User: The target is the chromophore lyase CpcS/CpeS from Gracilaria.

Target sequence: MIYKNILNKLEGKWICQKTVYFIRNNQVIYNKQKIEIKQVYNIHTLEKTKSMIYNYQLYNIKDNNKTYYLFLKEDKSEFGELRKITNDEIKYYRFKTYKNNCIKIESIKKNIVYHEYIYLINPNFKVTICLLKKNKNYLATSFVSAIRVSNQL

Starting minibinder: MKDEFDEKLAKSVKEFVKRLFEFLRKYIKNPDDIVEFAKKIREFAKEDGDPIFFFLAKIFIKEKK

Computed backbone of the complex, before any changes:
């Protein structure tokens, strides 16, 4: 049930400020974007062994790109599976939710480790921190600060 | 080599915090949001142990002084 508390709270429209640092060459990339996160139902699946499916569509308004986030978790498990689905590929991660409205997403492949932390600071403010490491050395860091767009009225 | 990467990591965190403050001043009227973020980072630093959270926590303590 823990995914119900924070995963449901991510829905909405967000103004995002993204900064990417490539540690080895000191390159910095700045990007601002508007995104919409919608819950999506009825994603086709043969995953009959997984309970508790929670699905997002992340839509980047500027790029007209869509990414589907499929969160799969059994009730008593501490970790779940996240699939990020684009037109070209499916990437596999595991995730864990925390009491303080944080989601940790990770992928570990041999000597490459990716961590992503989504912090919902309050209903209208979130921060995402991404870390990419190889052999315990940082290759890149990424930070996203996001403010919810009010649709009142 | 390890010290060089730590310095570059600290630089990326410092730049992020600077840009975060600029972003929040533009879009948020309530300074409590920064305090709440700092609290979450400190608590998470006890759980995860990744150096980036330690650097973040240090910067927020310094900014309060």
């Amino acid at each position: 049930m823990i995914y119900k508390n924070i995963l449901n709270k991510l829905e909405g429209k967000w103004i995002c400020q993204k900064t990417v640092y490539f540690i080895r060459n000191n390159q910095v990339i700045y990007n601002k974007q508007k995104i919409e996160i919608k819950q999506v139902y009825n994603i086709h699946t043969l995953e009959k062994t997984k309970s508790m499916i929670y699905n997002y569509q992340l839509y980047n308004i500027k790029d007209n790109n869509k990414t589907y986030y499929l969160f799969l978790k059994e009730d008593k498990s501490e970790f779940g599976e996240l699939r990020k689905i684009t037109n070209d590929e499916i990437k596999y991660y595991r995730f864990k939710t925390y009491k303080n409205n944080c989601i940790k997403i990770e992928s570990i492949k041999k000597n490459i480790v990716y961590h992503e932390y989504i912090y919902l600071i309050n209903p209208n403010f979130k921060v995402t921190i991404c870390l990419l490491k190889k052999n315990k050395n940082y290759l890149a860091t990424s930070f996203v600060s996001a403010i919810r767009v009010s649709n009142q009225l | 080599m390890k010290d060089e990467f730590d310095e570059k990591l600290a630089k990326s965190v410092k730049e992020f915090v600077k840009r975060l403050f600029e972003f929040l001043r533009k879009y948020i009227k309530n300074p409590d949001d920064i305090v709440e973020f700092a609290k979450k980072i400190r608590e998470f630093a006890k759980e995860d142990g990744d150096p980036i959270f330690f650097f973040l926590a240090k910067i927020f303590i310094k900014e309060k002084k």

Reply: All structures and outcomes here come from computed predictions of the interface, not from measurements.

User: For the first round, should I prioritize the binder mutation phenylalanine 44 to methionine?

Reply: There is no particular reason to; predicted binding is about unchanged. In the binder's second helix, Phe44 lies against the target's Tyr98, Cys102, Tyr117 and Tyr119. Methionine keeps only Tyr98 and Tyr117, so the ring seems dispensable. The starting design remains the template, the best design so far.

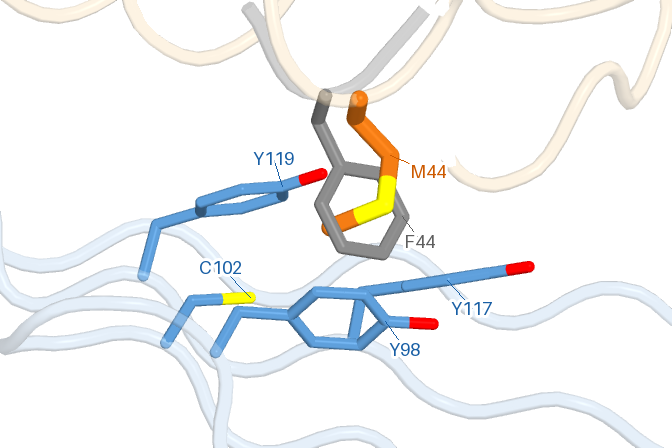
Phenylalanine 44 to methionine near target Tyr98, Cys102, Tyr117 and Tyr119, with the old side chain gray, the new one orange and target residues blue. Dashes in these pictures mark polar contacts in a single prediction; the text goes by what most predictions agree on, which may be fewer bonds.

User: What happens to binding when the binder carries isoleucine 52 to proline?

Reply: It probably deteriorates, so the template stays. Ile52, in the third helix, rests on the target's Leu131 and Phe143. The variant cannot be placed reliably; proline may disturb the helix while removing hydrophobic bulk.

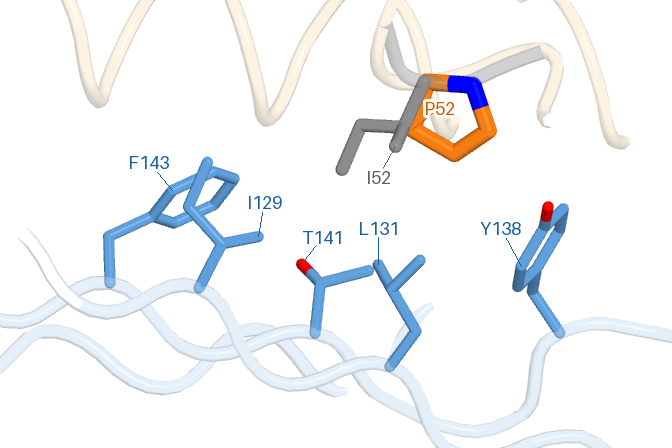
Isoleucine 52 to proline near target Leu131, Tyr138 and Phe143.

User: Does lysine 8 to tyrosine, with tyrosine 27 to isoleucine, impair binding?

Reply: Yes, severely in the prediction, and both are dropped. In the first helix, Lys8 touches the target's Ile23 and hydrogen-bonds to its Arg24 backbone, while Tyr27 meets its Ile15 and Ile147. No dependable pose emerges, and either mutation could be responsible.

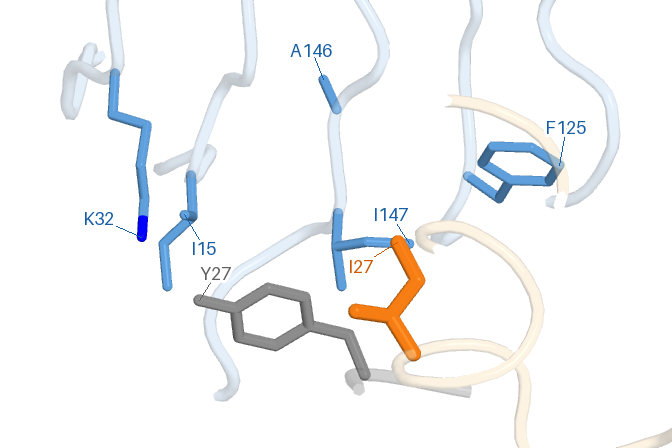
Tyrosine 27 to isoleucine, overlaid on the earlier pose, near target Ile15 and Ile147.

User: Should I prioritize phenylalanine 16 to histidine?

Reply: Yes, predicted binding rises, and this becomes the template. Phe16, midway along the first helix, touches the target's Phe143 and makes a backbone hydrogen bond to its Tyr21. Histidine nestles among target Thr19, Val20, Thr141, Ser142 and Phe143, hydrogen-bonding to both the side chain and backbone of Thr141. A polar ring seems to suit this partly polar site, even though the binder's Glu15 and Arg19 lose hydrogen bonds.

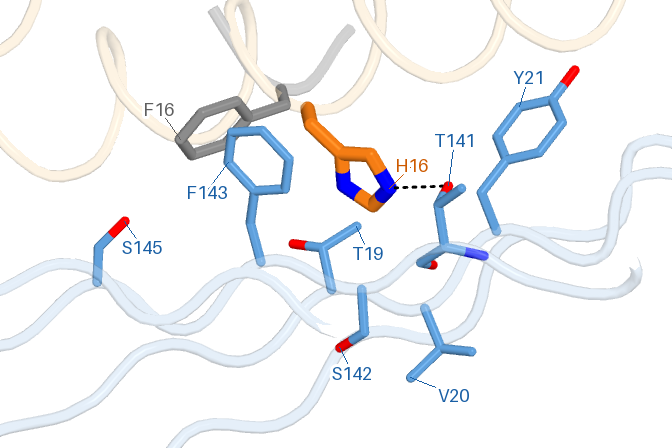
Phenylalanine 16 to histidine near target Thr19, Tyr21, Thr141 and Phe143.

User: What happens with leucine 20 to phenylalanine plus isoleucine 52 to valine?

Reply: Binding probably deteriorates sharply, so neither is kept. In the template, Leu20 of the first helix touches the target's Phe125, and Ile52 its Leu131. Enlarging one and shrinking the other may spoil the fit, but the pose is too uncertain to tell which matters.

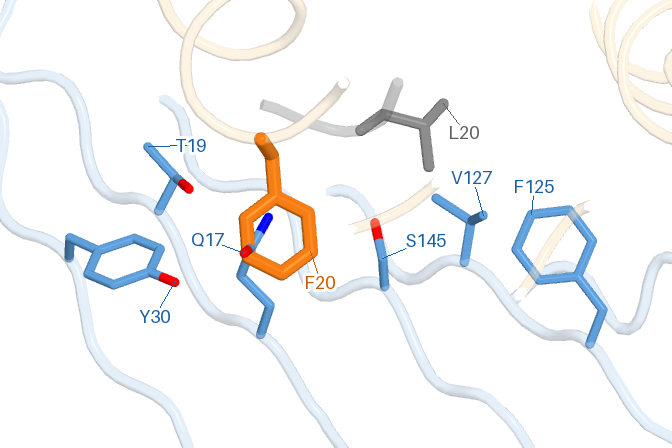
Leucine 20 to phenylalanine, overlaid on the earlier pose, near target Phe125 and Val127.

User: Does phenylalanine 5 to tyrosine, with phenylalanine 44 to aspartate, impair binding?

Reply: No, it improves predicted binding, and both enter the template. Early in the first helix, Tyr5 reaches the target's Asn137, where Phe5 has no consistent partner. Asp44 gives up target Cys102 and Tyr117, keeps Tyr98 and Tyr119, and adds a hydrogen bond to Tyr119. The binder's Asp48 also gains one to target Tyr98. Tyrosine hydroxyls make good partners for carboxylates, which may help, though neither mutation can be credited alone.

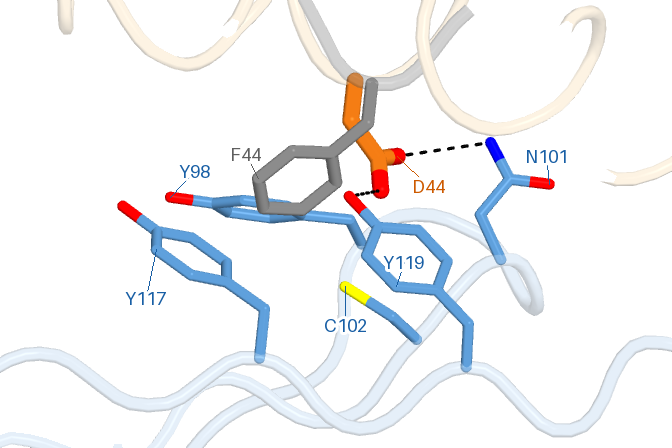
Phenylalanine 44 to aspartate near target Tyr98, Tyr117 and Tyr119.

User: Should I prioritize aspartate 33 to serine?

Reply: No, leave it out; predicted binding falls steeply. Asp33, early in the second helix, hydrogen-bonds to the target's Asn122 and touches its Phe125. Serine is shorter and uncharged and may not reach as well, but there is no trustworthy pose to confirm that.

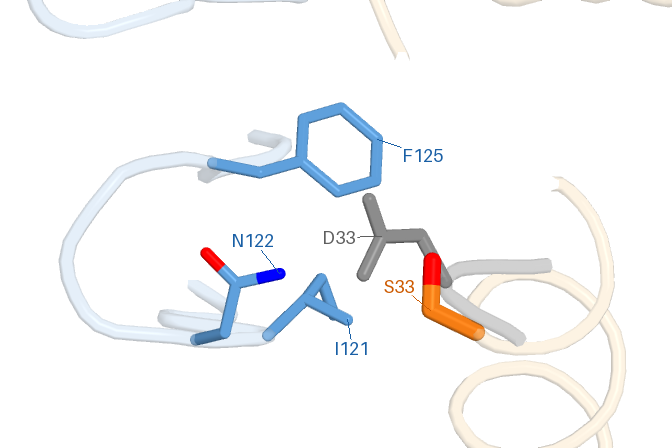
Aspartate 33 to serine, overlaid on the earlier pose, near target Asn122 and Phe125.

User: What happens with phenylalanine 37 to leucine?

Reply: Binding probably weakens, so Phe37 stays. From the second helix, its ring spans the target's Tyr119, Ile121 and Val127. Leucine loses Val127, suggesting that this hydrophobic patch needs the larger side chain.

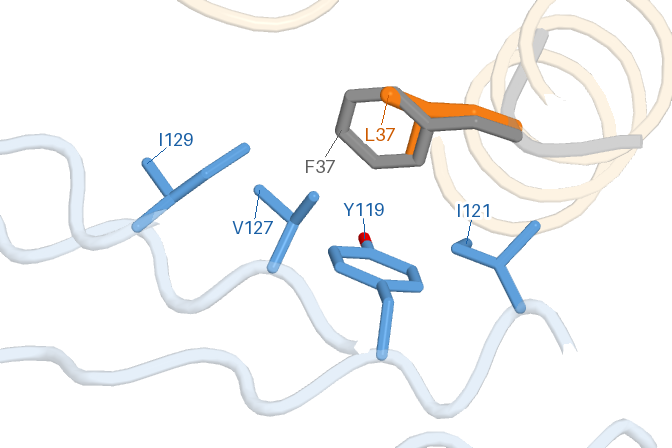
Phenylalanine 37 to leucine near target Tyr119, Ile121 and Val127.

User: Does lysine 29 to isoleucine impair binding?

Reply: No, predicted binding is left about intact, and the template is unchanged. Lys29, in the loop after the first helix, has no lasting target contact. Isoleucine reaches the target's Phe125 and Ile147, but the binder's Ile28 loses those same partners, so this looks like an exchange with no net gain.

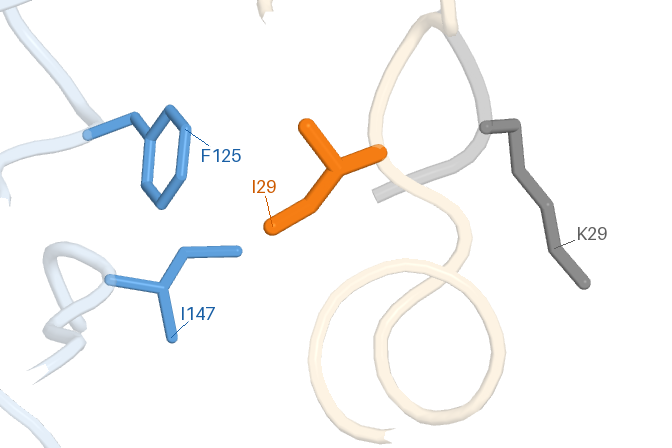
Lysine 29 to isoleucine near target Phe125 and Ile147.

User: Should I prioritize lysine 11 to phenylalanine?

Reply: No, deprioritize it; predicted binding falls. Lys11, in the first helix, only grazes the target's Tyr21 and Asn26. Phenylalanine settles against Tyr21, but the binder's Glu15 loses its own contact there, so the ring may simply displace a useful neighbor.

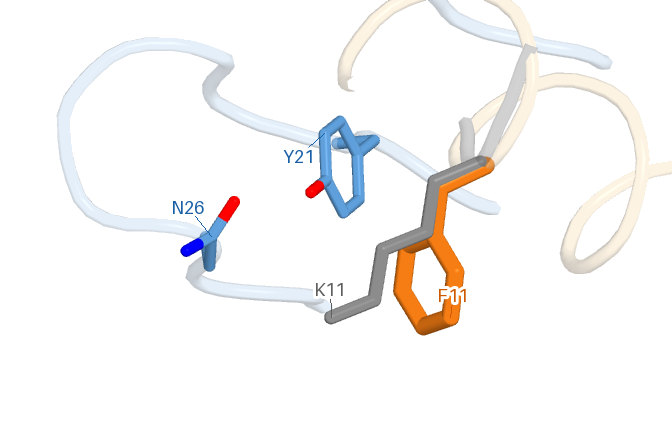
Lysine 11 to phenylalanine near target Tyr21 and Asn26.

User: What happens with tyrosine 5 to methionine plus histidine 16 to glutamate?

Reply: Binding probably deteriorates greatly, and both are discarded. Tyr5 touches the target's Asn137, and His16 fills the site around its Thr141. The variant has no reliable placement. Putting a charge in that enclosed site is plausibly costly, though the methionine may contribute.

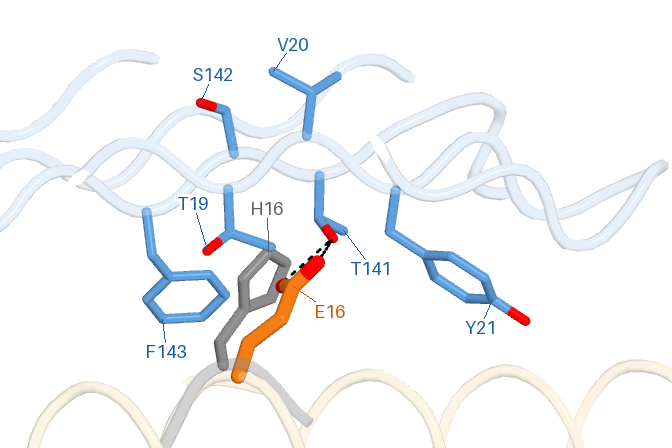
Histidine 16 to glutamate near target Tyr21, Thr141 and Phe143.

User: Does phenylalanine 53 to leucine impair binding?

Reply: No, predicted binding improves, making this the template. Phe53, in the third helix, touches the target's Tyr117; leucine touches both Tyr117 and Tyr98. In the first helix, the binder's Leu9 gains target Leu131, and its Val17 and Leu20 gain target Phe143. The smaller side chain may let the whole binder seat more closely.

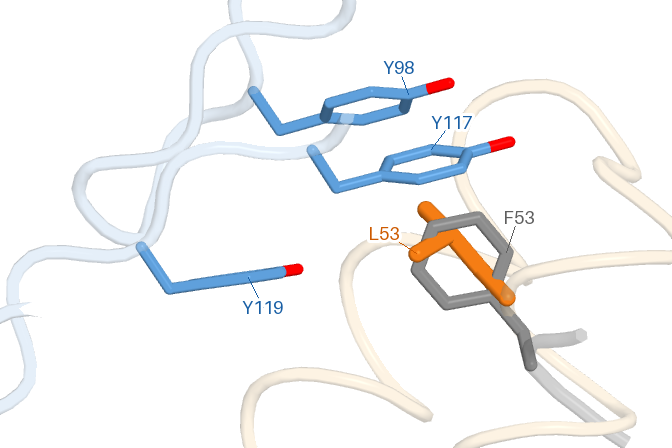
Phenylalanine 53 to leucine, with the old binder overlaid on the new pose, near target Tyr98, Tyr117 and Tyr119.

User: Should I prioritize lysine 29 to isoleucine together with aspartate 33 to serine?

Reply: No, skip the pair; predicted binding drops sharply. Neither original residue holds a steady target contact in this template. Ile29 reaches the target's Phe125 and Ile147, while Ser33 only brushes its Ile121 and Asn122. The binder's Leu9, Leu20 and Ile28 lose hydrophobic contacts, hinting at a shifted fit that cannot be assigned to either mutation from this round.

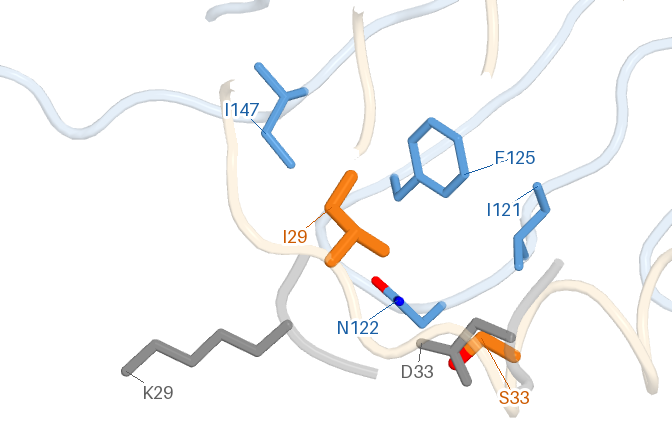
Lysine 29 to isoleucine and aspartate 33 to serine, with the old binder overlaid on the new pose, near target Asn122, Phe125 and Ile147.

User: What happens with isoleucine 41 to valine?

Reply: Binding probably suffers badly, so Ile41 stays. It lies in the second helix against the target's Tyr119, and valine yields no credible pose. The lost carbon may leave a gap, but the contacts do not explain so large an effect.

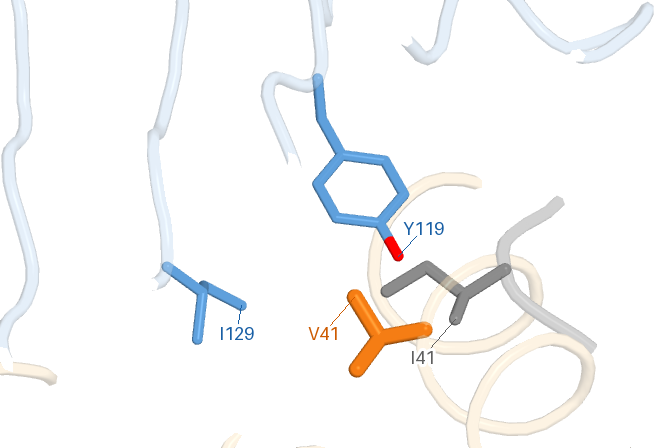
Isoleucine 41 to valine near target Tyr119 and Ile129.

User: Does glutamate 15 to lysine impair binding?

Reply: Yes, heavily in the prediction, and the template stands. Glu15 leans on the target's Tyr21, whereas lysine merely skims Tyr21 and Val28. The binder's Ser12 also loses its hydrogen bond to target Thr141. Reversing the charge on this lysine-rich first helix may alter how it sits.

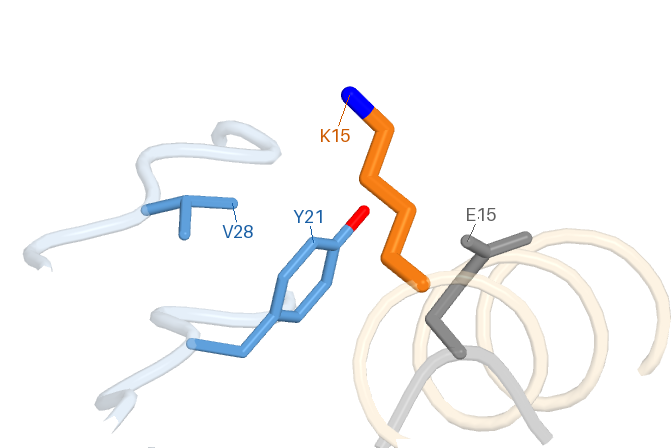
Glutamate 15 to lysine near target Tyr21 and Val28.

User: Should I prioritize lysine 29 to isoleucine alone on this template?

Reply: No, predicted binding falls a long way, so Lys29 stays. Isoleucine again finds the target's Phe125 and Ile147, and the binder's Ile28 again loses Phe125. This time the binder's His16 also loses target Tyr21, and its Leu20 loses target Phe143. A mutation that is neutral beside Phe53 may thus disturb the fit reached with Leu53.

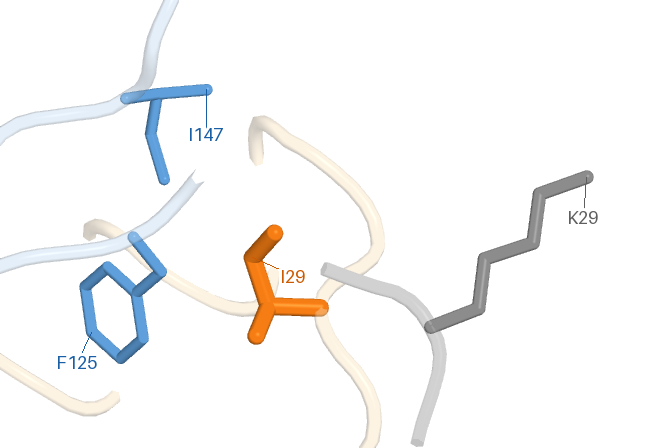
Lysine 29 to isoleucine, with the old binder overlaid on the new pose, near target Phe125 and Ile147.

User: What happens with glutamate 47 to arginine plus isoleucine 52 to valine?

Reply: Binding probably declines, and neither is carried forward. In the second helix, Arg47 keeps Glu47's contact with the target's Tyr98 but brings positive charge near its Lys104. Val52 keeps target Leu131 and gains Tyr138 while losing His115 and Tyr117. Repulsion, looser packing or both could be responsible.

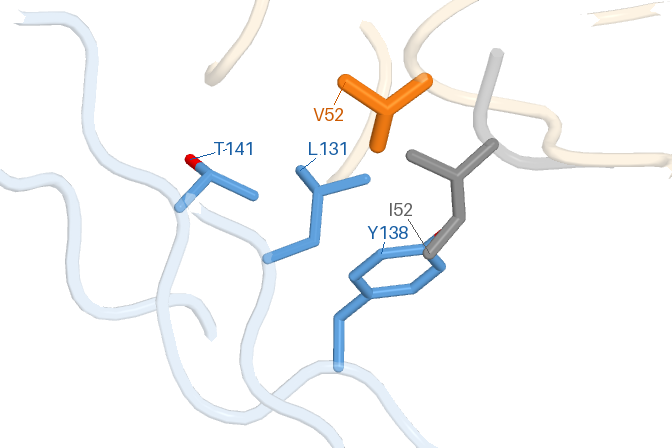
Isoleucine 52 to valine, with the old binder overlaid on the new pose, near target Leu131, Tyr138 and Thr141.

User: Does leucine 20 to phenylalanine impair binding by itself?

Reply: Yes, predicted binding is greatly impaired, and Leu20 stays. Leucine touches the target's Phe125 and Phe143; phenylalanine leaves both for Val127. The binder's Lys8, Leu9 and Ser12 also lose contacts, as though the ring were too bulky and nudged the first helix aside. That fits the earlier pair containing this mutation.

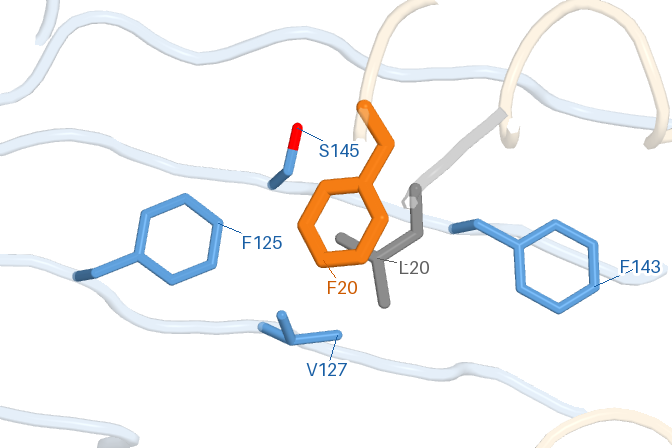
Leucine 20 to phenylalanine near target Phe125, Val127 and Phe143.

User: Which design is best overall?

Reply: The one combining phenylalanine 5 to tyrosine, phenylalanine 16 to histidine, phenylalanine 44 to aspartate and phenylalanine 53 to leucine. It is predicted to bind far better than the start, with a confidently modelled interface.

Final sequence: MKDEYDEKLAKSVKEHVKRLFEFLRKYIKNPDDIVEFAKKIREDAKEDGDPILFFLAKIFIKEKK

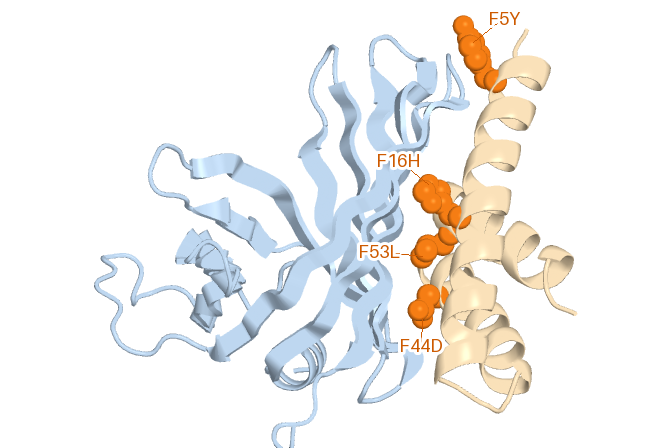
The whole final complex, with the target pale blue, the binder pale orange and side chains that differ from the start as orange spheres.

User: What does this target want from a binder?

Reply: The predictions favor well-sized hydrophobic side chains against the target's strands: binder Leu20 against Phe125 and Phe143, Phe37 across Tyr119, Ile121 and Val127, Ile41 on Tyr119, Ile52 by Leu131, and Leu53 by Tyr98 and Tyr117.

They also favor polar partners where the target offers hydrogen bonds or charge. Binder His16 and Ser12 bond to target Thr141. Binder Asp44, favored together with Tyr5, bonds to target Asn100 and Tyr119, while binder Asp48 and Asp50 form salt bridges with target Lys104.

On the binder, they argue against aromatic rings at 11 or 20, smaller side chains at 33, 37 or 41, proline at 52, lysine at 15 and, less certainly, glutamate at 16 or arginine at 47. As isoleucine at 29 suggests, a new contact is worth little when it costs a neighbor its own.